Q: How does a nanobody grip a site where exposed hydrophobic side chains lie among acidic ones, across strands and loops? The target is a bacterial YbjN domain-containing protein.

Target: MAREELKSDSVSNHIYQTVIDFFKAEEWPFLEEEDESILYMNFKGENGEWSCLAKVKEEENQFIFYSLYPEAVPEEKRQGIAEFITRANYGTILGNFELDFDDGEIRYKTSIDVEGDSLSFALIQQMVYANVMMMDEYLPGIMAVIESEVEVKEAILQIEG

Starting binder: EVQLVESGGGLVQPGRSLTLSCAASGFTIDDYIMGWYRQAPGKQRELVAAIFEGSTFYADSVKGRFTISRDNAKNSIYLQMNSLRPEDTALYYCAAVSLDDPEKKYWGQGTQVTVSS

Computed backbone of the complex, before any changes:
Amino acid sequence: MAREELKSDSVSNHIYQTVIDFFKAEEWPFLEEEDESILYMNFKGENGEWSCLAKVKEEENQFIFYSLYPEAVPEEKRQGIAEFITRANYGTILGNFELDFDDGEIRYKTSIDVEGDSLSFALIQQMVYANVMMMDEYLPGIMAVIESEVEVKEAILQIEG
Amino acid sequence: EVQLVESGGGLVQPGRSLTLSCAASGFTIDDYIMGWYRQAPGKQRELVAAIFEGSTFYADSVKGRFTISRDNAKNSIYLQMNSLRPEDTALYYCAAVSLDDPEKKYWGQGTQVTVSS
């Protein structure tokens, strides 16, 4: 069959526009940073609310989605959080938690490189919803480690057990 | 009538601080994602900081120097800008997007920040 595609394929921000179209179709409100191809959003789960970022690296053919934990981890709790997220990440199929030791930011990251292919709504949907479901599921454990004297292994067992 | 009104801009020396304010009317900011954008001459508008509930976002260029905050009682958001640099010179806009209707986006008129020796 014919492989010729329409000439509209010359747009330099094609992945970015696809991501925007996805979030519009899902009716997610967002603020956009067009120069950096970033969308800032919010998600309300069963266990809390948090901000999300959708970032496109057009030249690298990459889409990244972040769920951002709402508060910085106090310095004295960062080692405990590092253990918590290491345990949470083990065995996780899509994405991972990250901790910035310098400022205490926790985030969950899913990402994809579609070099040689295209980014479909179905791929975006899996990356986004797996991401927010992981943050929602582990949010009570993160809060327990930060706000209480619970042992990290106990906090993990309360989520995974 | 929906309005976002920025204030607090001005001329400051490098290394100094400035606080911008944005007062909203015609809606309550509780149900909106709120943000600060800036636009330098000849450049595209960039998102500098955003806030919803307790969650915040900062552009890499301002992280650690700028702090966004909100006061629901005053229906306002603020941008505390510390350690200002000439590169921060721009027109700063307040923006809002509705959680109920993502097509509802509002912008203010902007307040000028000029960082110069």

A: It must cover the greasy surface while accommodating nearby charges and backbone groups. All structures and binding effects here are computed, not measured. Numbering is sequential along each chain, not an antibody scheme, and each mutant is compared with the template, the best design so far.

Q: In the binder's CDR2, T56 grazes target Y40 and S51. Which direction does binding move with T56N?

A: Upward, in the prediction, so N56 joins the template. It only brushes target Y40, and the contacts don't explain the gain.

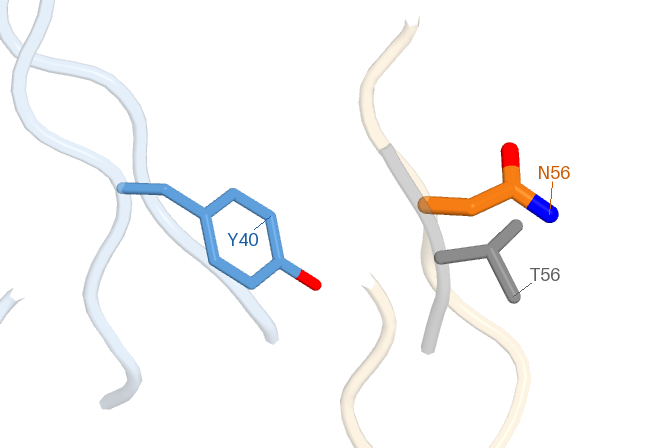
T56N beside target Y40, with the old side chain gray, the new orange and the target blue. Dashes in these pictures mark polar contacts in a single prediction; the discussion ignores those that don't recur across predictions.

Q: CDR3's P102 rests against target E27, W28 and P29. Is P102H a stronger or weaker binder?

A: Far weaker, as modelled. No reliable pose emerges; perhaps the loop needs proline's compact, rigid ring.

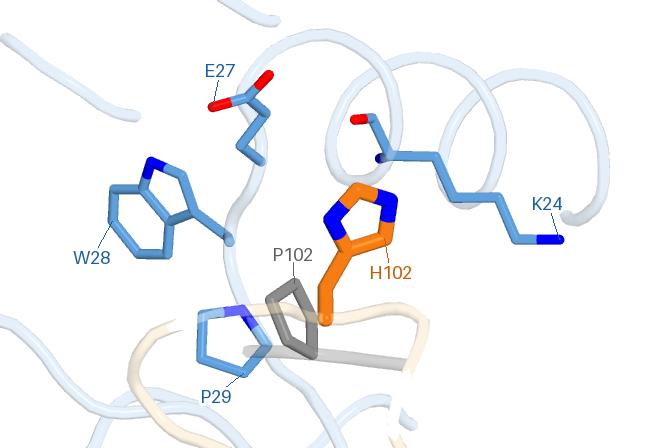
P102H with target K24, E27, W28 and P29.

Q: Binder N56 brushes target Y40. Is the effect of N56D positive, negative or null?

A: About null for predicted affinity, so N56 stays. Aspartate makes no lasting contact, which may be why its charge is tolerated.

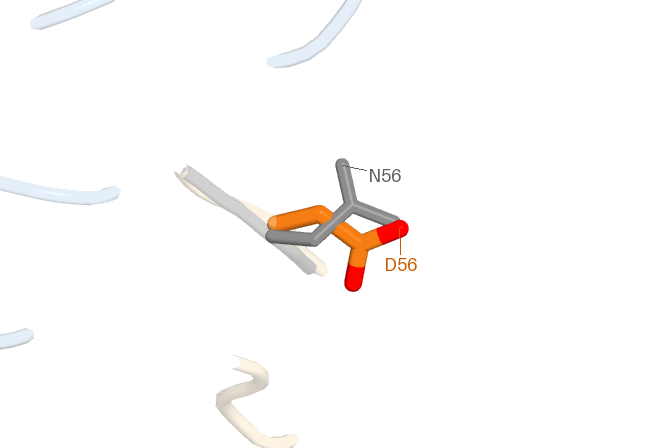
N56D, with the old binder overlaid on the new pose.

Q: CDR2's G54 skims target P70, while P102 meets the target's E27–P29 loop. Should G54K with P102L bind worse than the template?

A: Yes, it is expected to. K54 finds no steady partner, L102 keeps the loop contacts and adds target K24, and binder F52 leaves target E49. Neither mutation can be blamed alone.

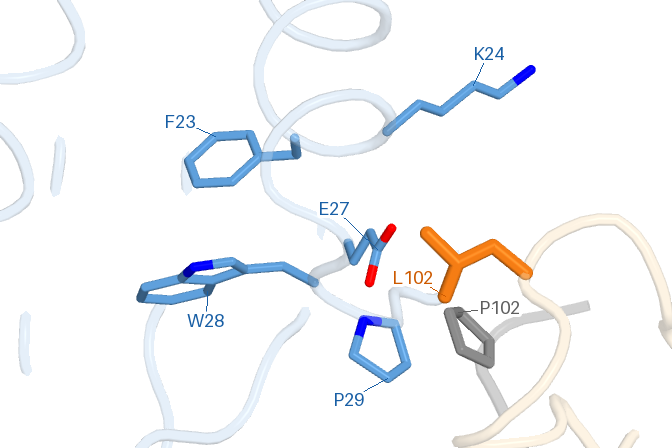
P102L with target F23, K24 and E27–P29.

Q: CDR2's F52 lies against target N42 and E49, with a backbone hydrogen bond to Y40. Does F52Y improve complementarity?

A: No, predicted binding is essentially unchanged, and F52 stays. Tyrosine retains only the target N42 contact, so its hydroxyl seems to offer little.

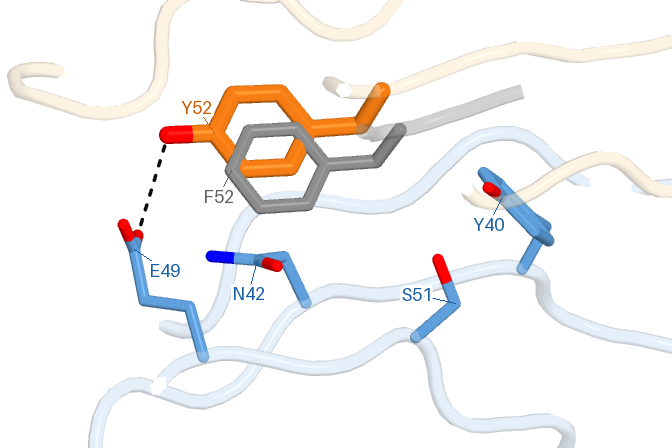
F52Y with target Y40, N42, E49 and S51.

Q: CDR2's F57 covers target I38, Y40 and L53. Is binding lower or higher after F57Y?

A: Higher, by prediction, and Y57 is kept. Its partners are the same; the hydroxyl may suit a partly exposed edge, though no new contact shows this.

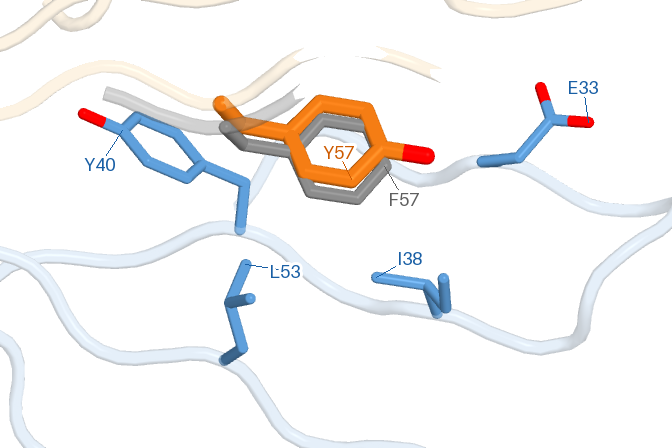
F57Y with target E33, I38, Y40 and L53.

Q: CDR1's I33 contacts target P29, L31, Y40 and M41, and CDR3's V97 contacts target P29, F30 and L31. Which way does binding move with I33L plus V97K?

A: Sharply downward in the model, with no dependable pose. Burying lysine in this hydrophobic patch is a plausible cause, but leucine's different branching could contribute.

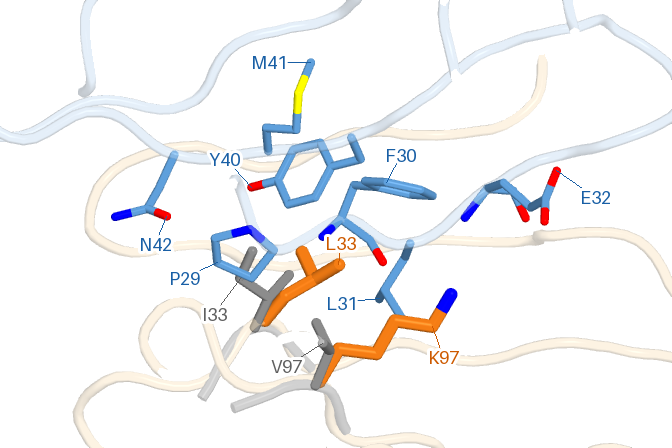
I33L and V97K overlaid on the earlier pose, near target P29–E32 and Y40–N42.

Q: Y57 sits on target I38, Y40 and L53, and CDR3's L99 on target P29. Is the Y57N, L99F mutant stronger or weaker?

A: Weaker, as computed. F99 still meets target P29, but N57 loses target I38. Despite new contacts elsewhere, binder F52 and S55 lose backbone hydrogen bonds to target Y40. Removing the ring may unsettle CDR2, though neither mutation is isolated.

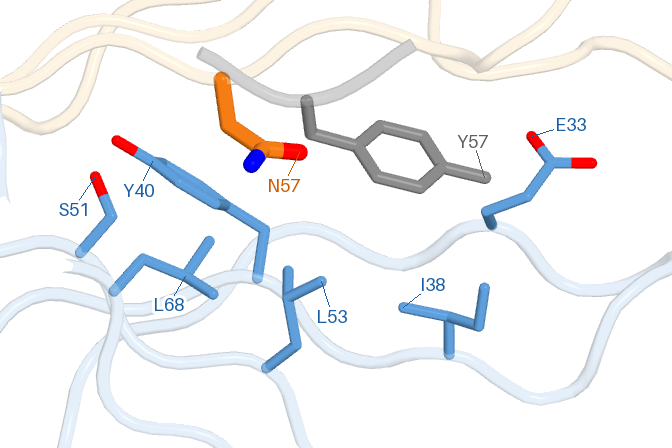
Y57N with target residues including I38, Y40 and L53.

Q: CDR2's I51 just reaches target Y40, and P102 lies along target E27–P29. What is the effect of I51L with P102Y?

A: Negative for predicted affinity. L51 has no stable contact, Y102 trades target W28 for K24, and binder I33 and A50 leave target Y40 as binder L47 reaches it. Every replacement of P102 appears in a poorer mutant, suggesting that proline's shape matters.

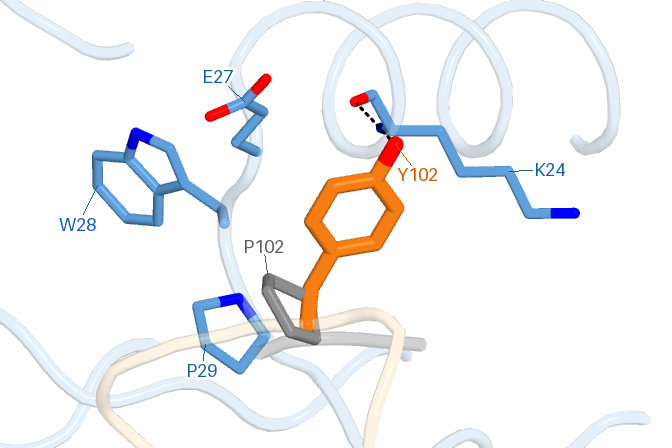
P102Y with target K24, E27, W28 and P29.

Q: CDR2's E53 sits near target E49, and L99 leans on target P29. Should E53G with L99I bind worse?

A: No, it is predicted to bind far better, and both enter the template. G53 lightly touches target Y40 and S51, I99 grazes target P29, N42 and E49, and framework Q44 gains target D35. Relief of repulsion between the glutamates is a likely reason, although the mutations' shares can't be separated.

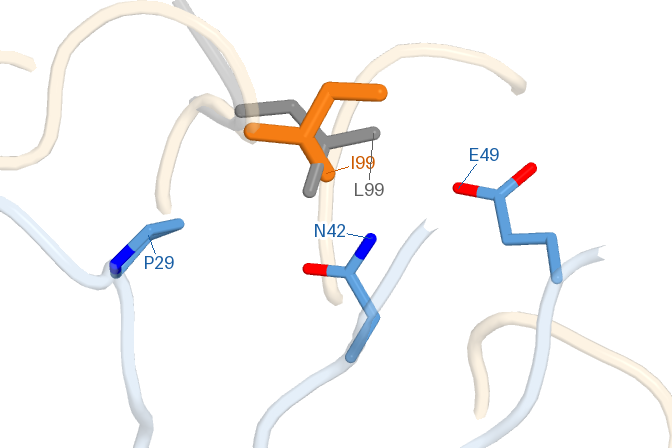
L99I with target P29, N42 and E49.

Q: G54 skims target P70, and I99 skims target P29, N42 and E49. Does G54N with I99K improve complementarity?

A: No, modelled binding worsens. N54 meets target E71 and A72, while K99 contacts target N42 and forms a salt bridge with E49. However, binder I33 loses target Y40, and framework E46 approaches the similarly charged target D35. Such shifts may outweigh the bridge.

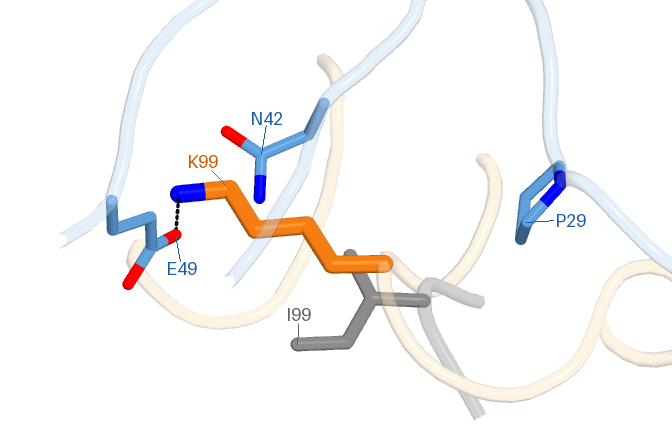
I99K with target P29, N42 and E49.

Q: Beside G54 and its light touch on target P70, binder S55 contacts target L68 and hydrogen-bonds with Y40, S51 and Y69. Is binding lower or higher after G54P plus S55P?

A: Higher, in the prediction, and both are carried forward. P54 rests on target P70, and P55 on target S51 and L68. Binder residues 53–55 all make backbone hydrogen bonds to target S51, and G53 adds one to target Y40. The prolines may hold the turn in a suitable shape.

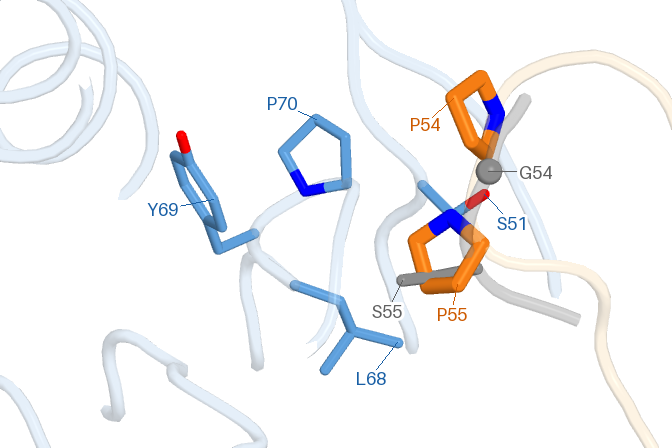
G54P and S55P with target S51, L68, Y69 and P70.

Q: With P55 nestled against target S51 and L68, where does P55F take binding?

A: Steeply downward, as computed. F55 lies instead on target E49, W50 and P70, and binder F52 and G53 lose their backbone hydrogen bonds. The bulky ring probably displaces the turn.

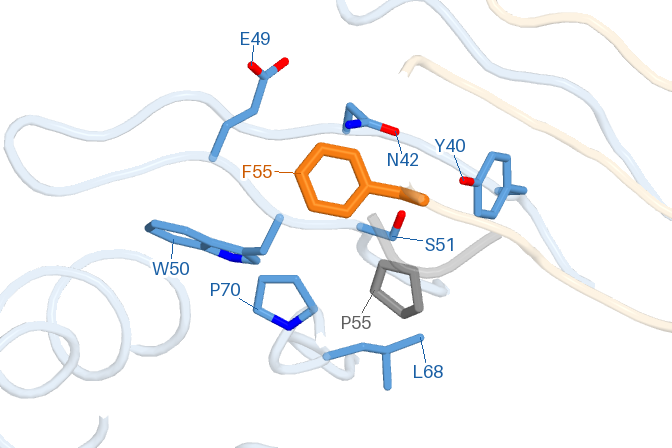
P55F with target residues including E49, W50, S51 and P70.

Q: The two prolines engage target S51, L68 and P70. Is P54M with P55V stronger or weaker?

A: Much weaker, by prediction. M54 moves to target E71. V55 contacts target S51, L68 and P70 and bonds to Y40, but the turn's backbone bonds to target S51 vanish, suggesting that packing cannot replace them.

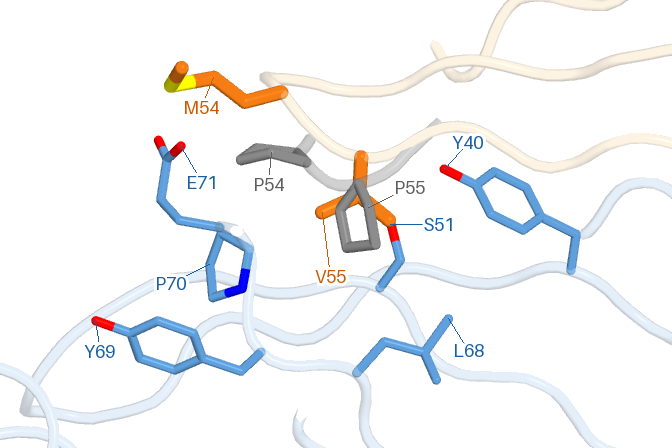
P54M and P55V with target Y40, S51 and L68–E71.

Q: P54 bonds to target S51 and touches P70. Is the effect of P54S positive, negative or null?

A: Roughly null in the model, so P54 stays. Serine preserves both interactions; binder G53 loses its backbone bonds while P55 gains one to target Y40. Proline at 54 seems dispensable when P55 is present.

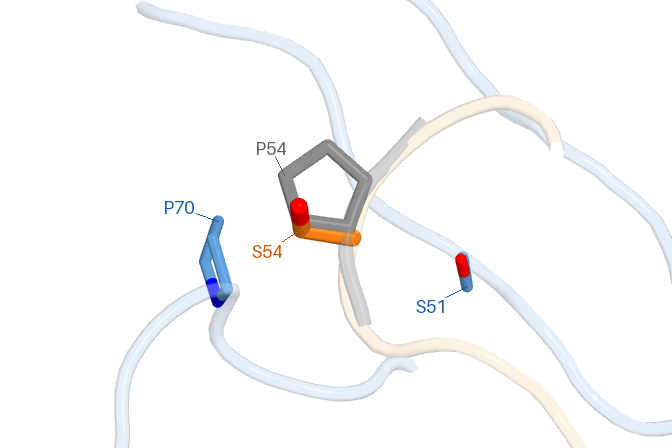
P54S with target S51 and P70.

Q: CDR3's S98 only grazes target P29. Should S98K bind worse than the template?

A: Yes, that is the prediction. Lysine makes the same slight contact, leaving the loss unexplained.

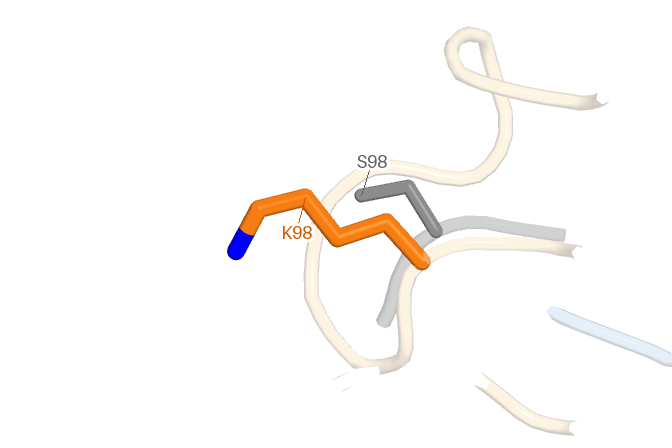
S98K in the binder's CDR3.

Q: Which design comes out best, and what does this target want?

A: The best carries E53G, G54P, S55P, T56N, F57Y and L99I, and is predicted to bind far better than the start, with a confidently modelled interface.

Final binder: EVQLVESGGGLVQPGRSLTLSCAASGFTIDDYIMGWYRQAPGKQRELVAAIFGPPNYYADSVKGRFTISRDNAKNSIYLQMNSLRPEDTALYYCAAVSIDDPEKKYWGQGTQVTVSS

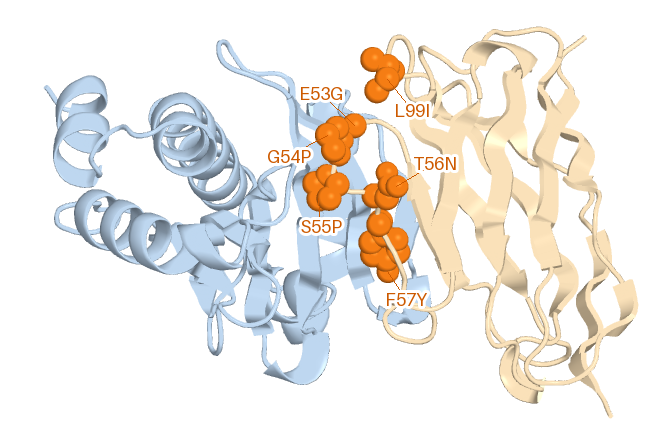
The final complex, target pale blue and binder pale orange, with side chains that differ from the start as orange spheres.

A: The predictions favor hydrophobic I33 and V97 over target P29 and L31, proline at 102 against target E27–P29, and framework Y37 and L47 along target L31–E33. In CDR2 they favor an aromatic ring at 52, asparagine or aspartate at 56, and tyrosine at 57 over target Y40 and L53. Between these, a compact turn of G53, proline or serine at 54, and P55 offers its backbone to target S51.

They disfavor replacing P102 or placing a bulky ring at 55 and, less certainly, an acid facing target E49. Every mutant with lysine at binder positions 97–99 is also predicted to bind worse, even on this acidic target.